Interviewer: The target is an acyl-CoA transferase from an unclassified Rhizobium, and the sequence used may be only one domain of it: MADNEHAIIQLRKAIERRLRDGVEGLVSIVPALRADRDFQSNEFPLVVIQIAETVGPVTEGPSRGKAKKRSIVAAIQIAQIGDPDDGEEALAEFQTKVEAVLDSDPPVLRGVKNWFHAQTSPTAGSPQAGVAEKTLTYTCTILTAPGRADIIL
The starting binder is a 94-residue minibinder: SEEDFELPIRNSDGEVIAKVKRRGNKIIADLAKDSDALIIIALVFMALKDGQAVPITAEKRPDSVIVRLGDGEAYEVKLDPDSRRYEFDLRPLN
Nothing here was measured in a laboratory: the structures are computed, and each effect is called from a structure prediction model's score for the interface. The first mutation is G51D. What does G51 do beforehand?

Designer: G51 sits in a loop of the binder, just after its first helix. The model finds no settled placement for the starting design, so no contacts can be assigned to the glycine, which has no side chain to offer anyway. G51D is predicted to bind more tightly, and it becomes the baseline. The new aspartate forms a salt bridge with the target's K69 and a hydrogen bond to its S71. A likely reason is charge: an acid now faces a lysine.

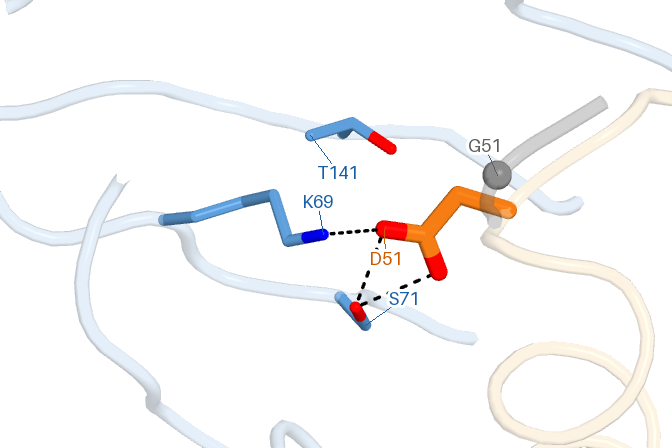
G51D on the binder, with the old residue in gray, the new one in orange and the target's K69, S71 and T141 in blue. Here and below, any dashes link polar atoms that lie close in one sampled model; some don't hold up in repeat predictions, and the text doesn't count them.

Interviewer: Next is I56L, in the binder's fourth strand. What is the isoleucine touching?

Designer: Its backbone pairs with the backbone of the target's A118, and its side chain rests against that same alanine. The mutation is predicted to be harmless, with no real change either way, so the baseline stays as it was. L56 keeps the backbone pairing, while its side chain leans on the target's Q119 instead. The two side chains are equally large and greasy, which probably explains the tie.

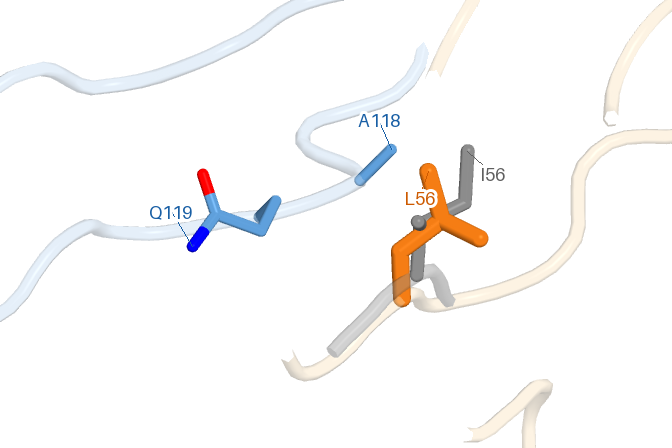
I56L beside the target's A118 and Q119.

Interviewer: And I39M, on the first helix?

Designer: I39 lies against the target's Q50, V73 and A75. Swapping it leaves predicted binding about level, and the baseline is unchanged. M39 keeps those three contacts and adds I51 and A52, and the binder's L43 also reaches the target's T54. The extra contacts bring no predicted gain. Both side chains are hydrophobic, so the surface is probably served about equally well by either.

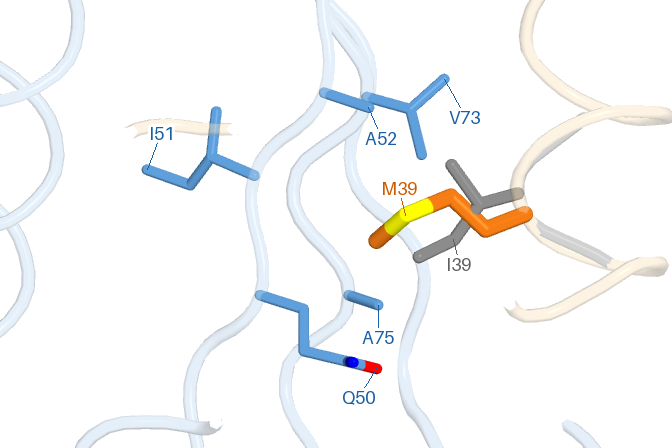
I39M with the target's Q50, I51, A52, V73 and A75.

Interviewer: One turn further along that helix is L43K. What does the leucine do there?

Designer: L43 is buried among the target's A52, E53, S71, I72 and V73. L43K is predicted to be severely harmful, and it is not carried forward. The model no longer finds a settled placement for the binder, so there are no new contacts to describe. The likely problem is a positive charge where a greasy side chain had been sitting against largely nonpolar neighbors.

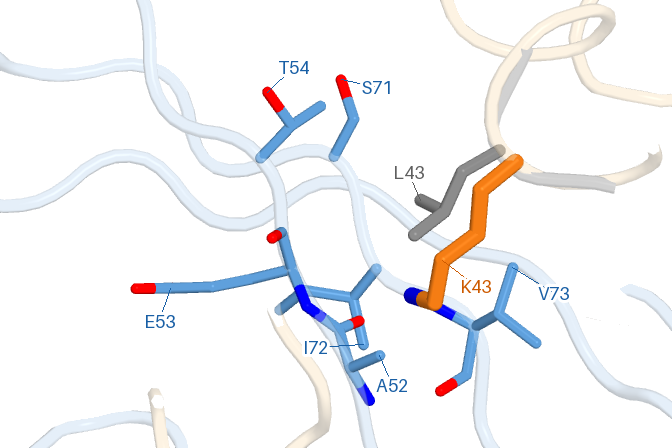
L43K laid onto the earlier design's pose, near the target's A52, E53, T54, S71, I72 and V73.

Interviewer: Then M46H, also on the first helix. What does the methionine contribute?

Designer: M46 touches the target's S71 and T139. With histidine there, the design is predicted to bind far more tightly, and it becomes the new baseline. H46 keeps both contacts, adds C140, and its side chain hydrogen-bonds to C140's backbone. Elsewhere, L43 now reaches T54, and D51 touches S71 and T141 but loses its salt bridge with K69; I39 lets go of V73. The new hydrogen bond, which methionine could not make in this way, is the plausible source of the gain.

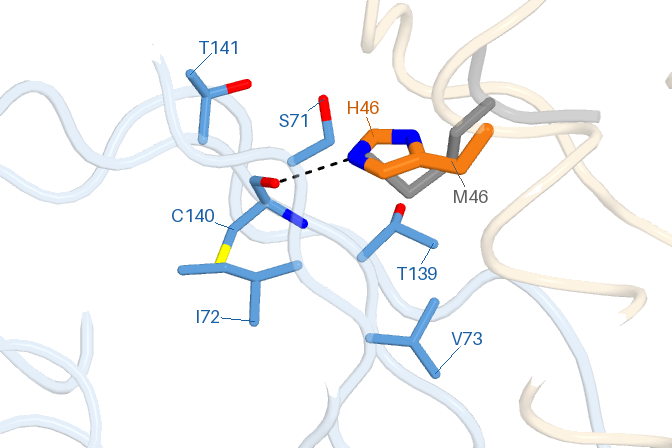
M46H among the target's S71, I72, V73, T139, C140 and T141.

Interviewer: D51E returns to the loop. What is the aspartate holding in this baseline?

Designer: D51 touches the target's K69, S71 and T141, hydrogen-bonds to S71 and T141, and uses its own backbone to hydrogen-bond to N114. The mutation is predicted to weaken binding, so the aspartate stays. E51 retains the side-chain contacts and both of their hydrogen bonds, but the backbone bond to N114 disappears. Since the charge is the same, the extra length of glutamate is the likely culprit.

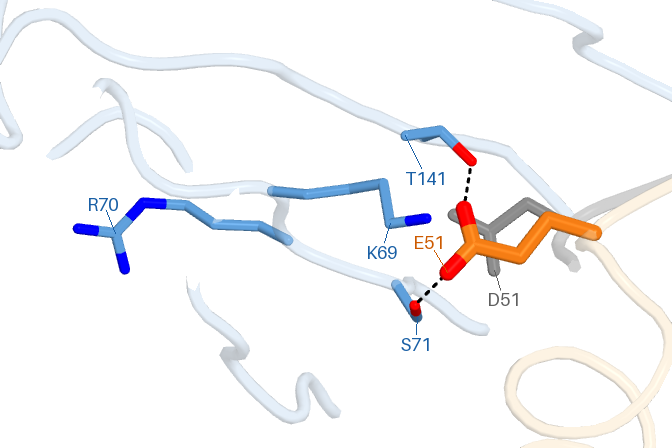
D51E near the target's K69, R70, S71 and T141.

Interviewer: Two mutations come together next, I9L + A58G. Where are they?

Designer: I9 is in the binder's first strand, grazing the target's A52, E53 and T54. A58 is in the fourth strand and makes only slight contact with Q119. The pair is predicted to be severely harmful, and the baseline keeps both original residues. No settled placement emerges for the new design, so its contacts cannot be read. Nor can the damage be assigned to either mutation, and such light original contacts don't explain its size.

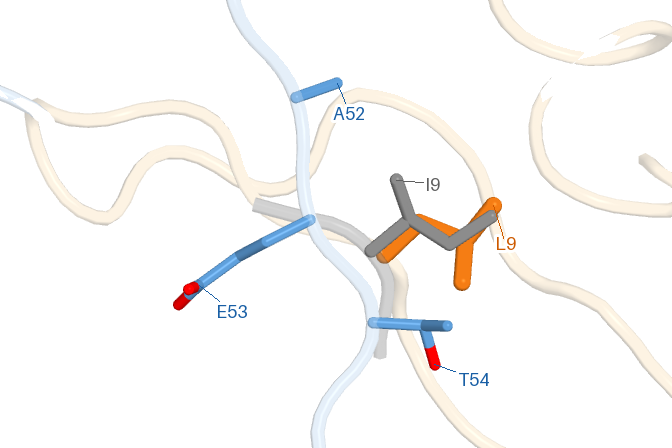
The I9L half of the pair, with the target's A52, E53 and T54.

Interviewer: I56V puts another residue at position 56. Is the isoleucine still doing the same job?

Designer: Yes, pairing backbone to backbone with the target's A118 and resting on it. Valine there is predicted to bind much more weakly, and the isoleucine remains. Yet V56 keeps both interactions and adds Q119, while I39 regains V73 and D51 regains its salt bridge with K69. The listed contacts therefore don't explain the loss. Valine is smaller than either isoleucine or the harmless leucine, so lost bulk is a possible reason, but no more than that.

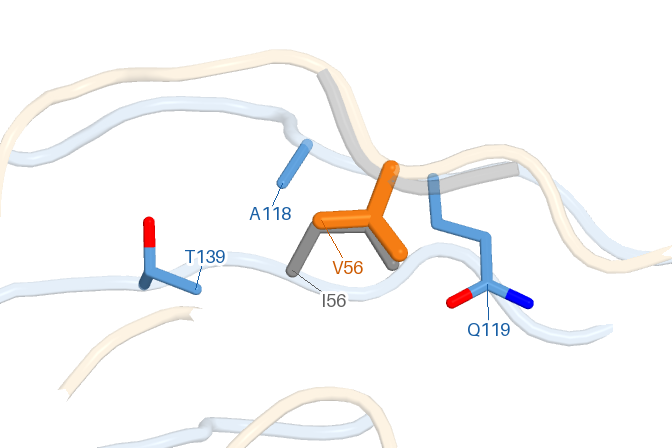
I56V with the target's A118, Q119 and T139.

Interviewer: What about L43Y, at the buried leucine?

Designer: In this baseline L43 touches the target's A52, E53, T54, S71, I72 and V73. Tyrosine is predicted to be severely harmful, and the leucine is kept. Once again the model settles on no clear placement. Tyrosine is bulkier than leucine and carries a polar hydroxyl, so a poor fit in this crowded spot is a reasonable inference.

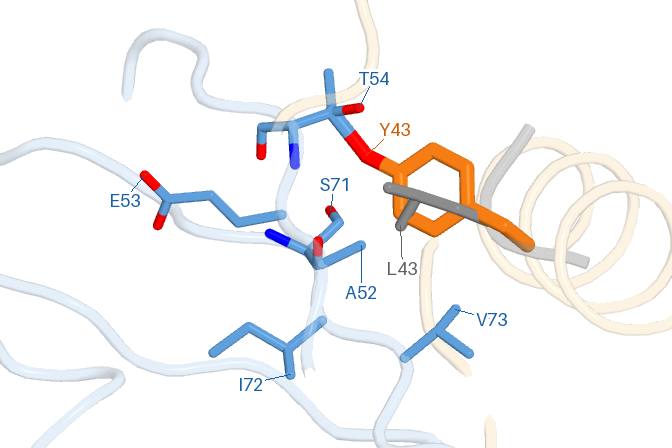
L43Y beside the target's A52, E53, T54, S71, I72 and V73.

Interviewer: D13T moves to a different loop. Is D13 part of the interface?

Designer: Only marginally: it brushes the target's L33. Predicted binding doesn't change appreciably with threonine, and the baseline stands. T13 has no lasting contact with the target. Losing so faint a touch would be expected to matter little.

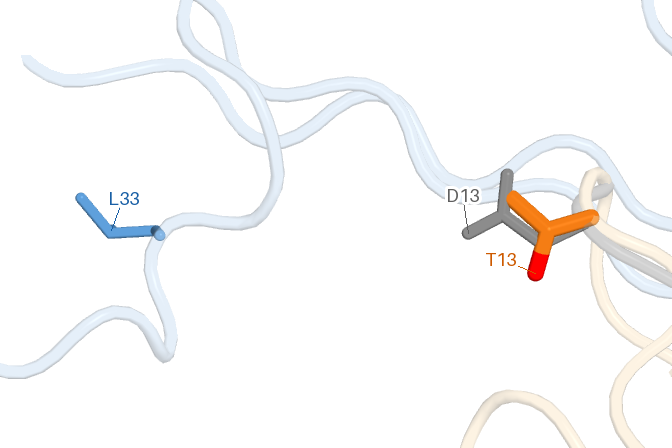
D13T and the target's L33.

Interviewer: D51W places a large aromatic residue at position 51. What is at stake?

Designer: The aspartate's contacts with the target's K69, S71 and T141, its hydrogen bonds to the last two, and its backbone bond to N114. The tryptophan design is predicted to bind far more weakly, and it is dropped. W51 keeps only the backbone bond to N114, and L43 loses T54 as well. Tryptophan is bulky and has no negative charge to offer K69, which fits the loss.

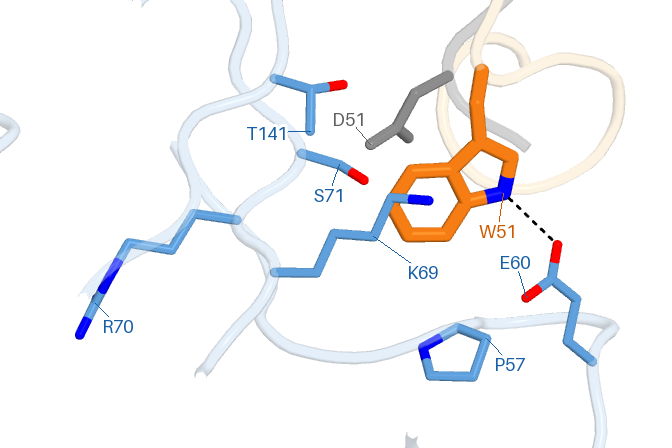
D51W near the target's P57, E60, K69, R70, S71 and T141.

Interviewer: D13S goes back to the loop near L33. Has anything changed there?

Designer: No, D13 still only skims the target's L33. D13S is predicted to be helpful, and this design becomes the baseline. But S13, like the threonine before it, makes no lasting contact with the target. The interface contacts offer no explanation for the improvement.

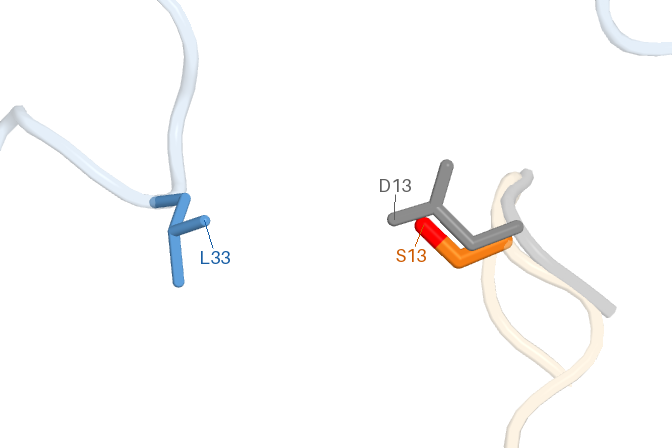
D13S and the target's L33.

Interviewer: Another pair follows, A42Q + H46M, both on the first helix. What do the current residues do?

Designer: A42 lightly touches the target's V73, Q119 and T137. H46 rests on S71, T139 and C140 and hydrogen-bonds to C140's backbone. Together the mutations are predicted to be severely harmful, so neither is kept. Q42 gains contacts with V73 and T139 and a hydrogen bond to Q119, and A58's backbone also bonds to Q119. M46, however, loses C140 entirely, I39 loses Q50, and D51 loses S71. The earlier M46H result suggests that giving up the histidine is costly; what A42Q adds or subtracts remains unknown.

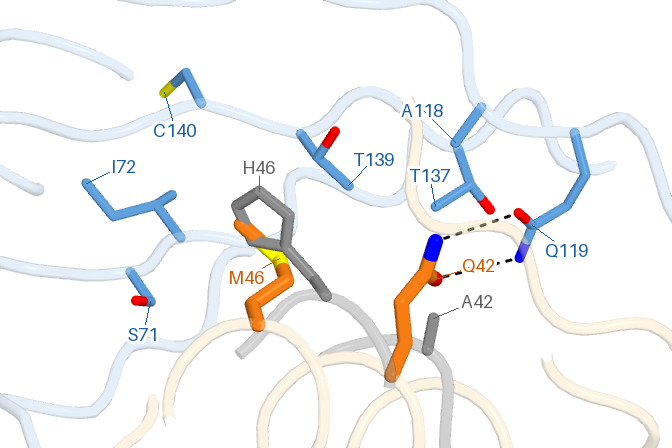
A42Q and H46M with the target's S71, I72, A118, Q119, T137, T139 and C140.

Interviewer: L43M + P55L is also a pair. What are those two residues touching?

Designer: L43 has its usual surroundings, the target's A52, E53, T54, S71, I72 and V73. P55, in the loop before the fourth strand, lies against F116. The pair is predicted to bind far more weakly, and the baseline is retained. M43 touches all the same residues as the leucine did, whereas L55 makes only faint contact with F116, H117 and A118. The weakened hold on F116 may contribute, but the mutations were not separated, so neither can be blamed alone.

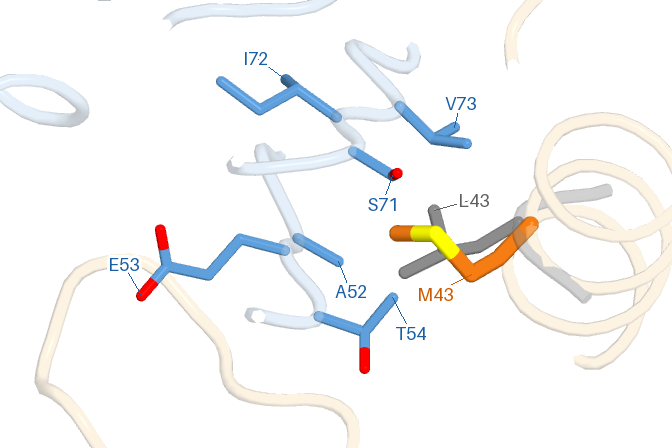
The L43M half of the pair, with the target's A52, E53, T54, S71, I72 and V73.

Interviewer: D50L is next door to D51. What does D50 do?

Designer: It forms a salt bridge with the target's K69. Replacing it is predicted to be severely harmful, and the aspartate stays. L50 finds no lasting partner on the target. D51 picks up a salt bridge with K69, but that evidently doesn't make up for the change. Leucine cannot carry the negative charge that K69 attracts, which is the likely reason.

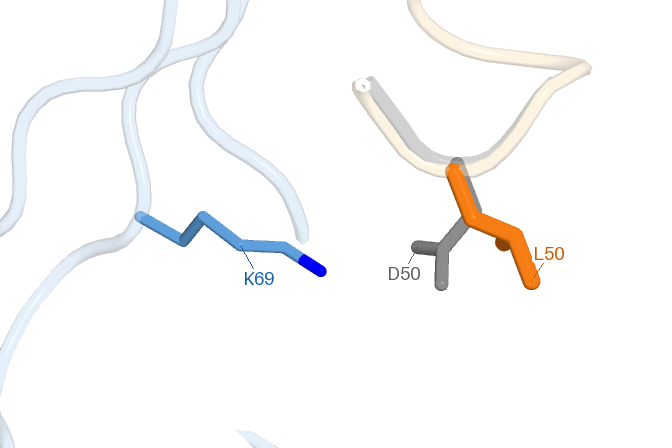
D50L and the target's K69.

Interviewer: And D51Q, which removes the charge but keeps a polar side chain?

Designer: D51 is touching the target's S71 and T141 and hydrogen-bonding to both, with its backbone bonded to N114. D51Q is predicted to be harmful, though less so than tryptophan, and it is not adopted. Q51 retains only a slight touch on N114. Glutamine is both longer than aspartate and uncharged, and either difference could account for the loss.

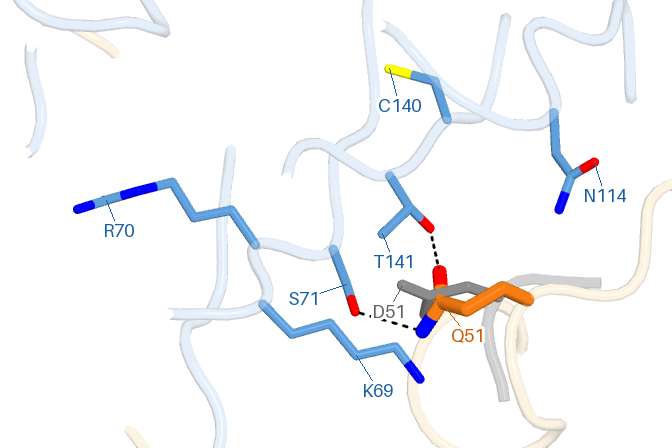
D51Q near the target's K69, R70, S71, N114, C140 and T141.

Interviewer: Now P8E + A53P. What do P8 and A53 contribute?

Designer: P8, in the first strand, makes a backbone hydrogen bond to the target's T54. A53, in the loop after the first helix, rests on F116. The pair is predicted to bind more tightly, and it becomes the baseline. E8 keeps the backbone bond, while P53 stays on F116 and adds N114. Proline's larger nonpolar surface may help there, but the two mutations were never tested apart, so the credit is shared.

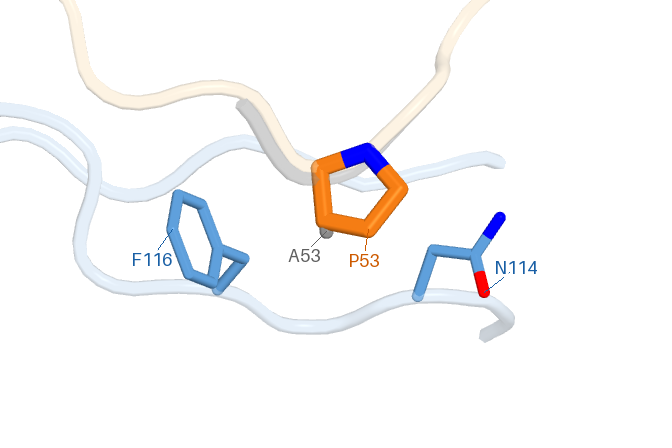
The A53P half of the pair, with the target's N114 and F116.

Interviewer: Which design is the best overall?

Designer: This last one, carrying G51D, M46H, D13S and P8E + A53P. It is predicted to bind far more tightly than the starting design, and the model now gives it a well-defined interface. Its sequence is: SEEDFELEIRNSSGEVIAKVKRRGNKIIADLAKDSDALIIIALVFHALKDDQPVPITAEKRPDSVIVRLGDGEAYEVKLDPDSRRYEFDLRPLN

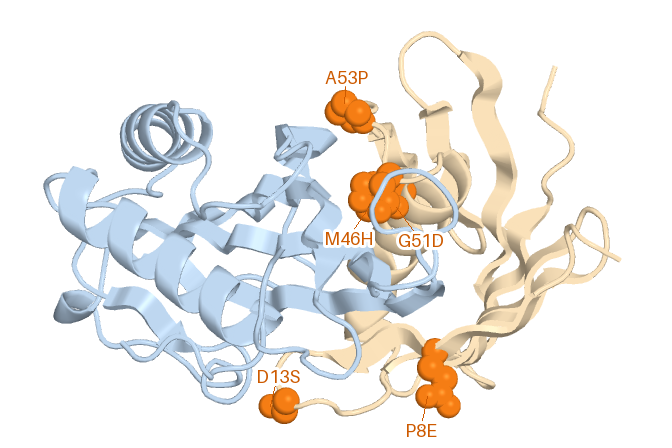
The whole final complex, with the target in pale blue, the binder in pale orange and the side chains that differ from the start as orange spheres.

Interviewer: So what does this target want from a binder?

Designer: The predictions favor a greasy helix face with polar, acidic residues toward its end. Position 43 sits against the target's A52, I72 and V73 and favors leucine; lysine and tyrosine are to be avoided, and methionine was tested only alongside P55L. Position 39 accepts isoleucine or methionine. Position 46 favors histidine, which can hydrogen-bond to C140's backbone.

Near K69, the predictions favor acids at both 50 and 51. At 51 the acid should be short: glutamate, glutamine and tryptophan all do worse than aspartate. At 50, leucine is a poor substitute.

Backbone pairing matters too, with the first strand running along the target's I51, E53 and T54 and the fourth meeting A118. There, position 56 tolerates isoleucine or leucine, but not the smaller valine. Prolines at 53 and 55 suit the surface around F116, though both were changed only in pairs, so that advice is tentative. Serine at 13 is favored for reasons the contacts don't reveal.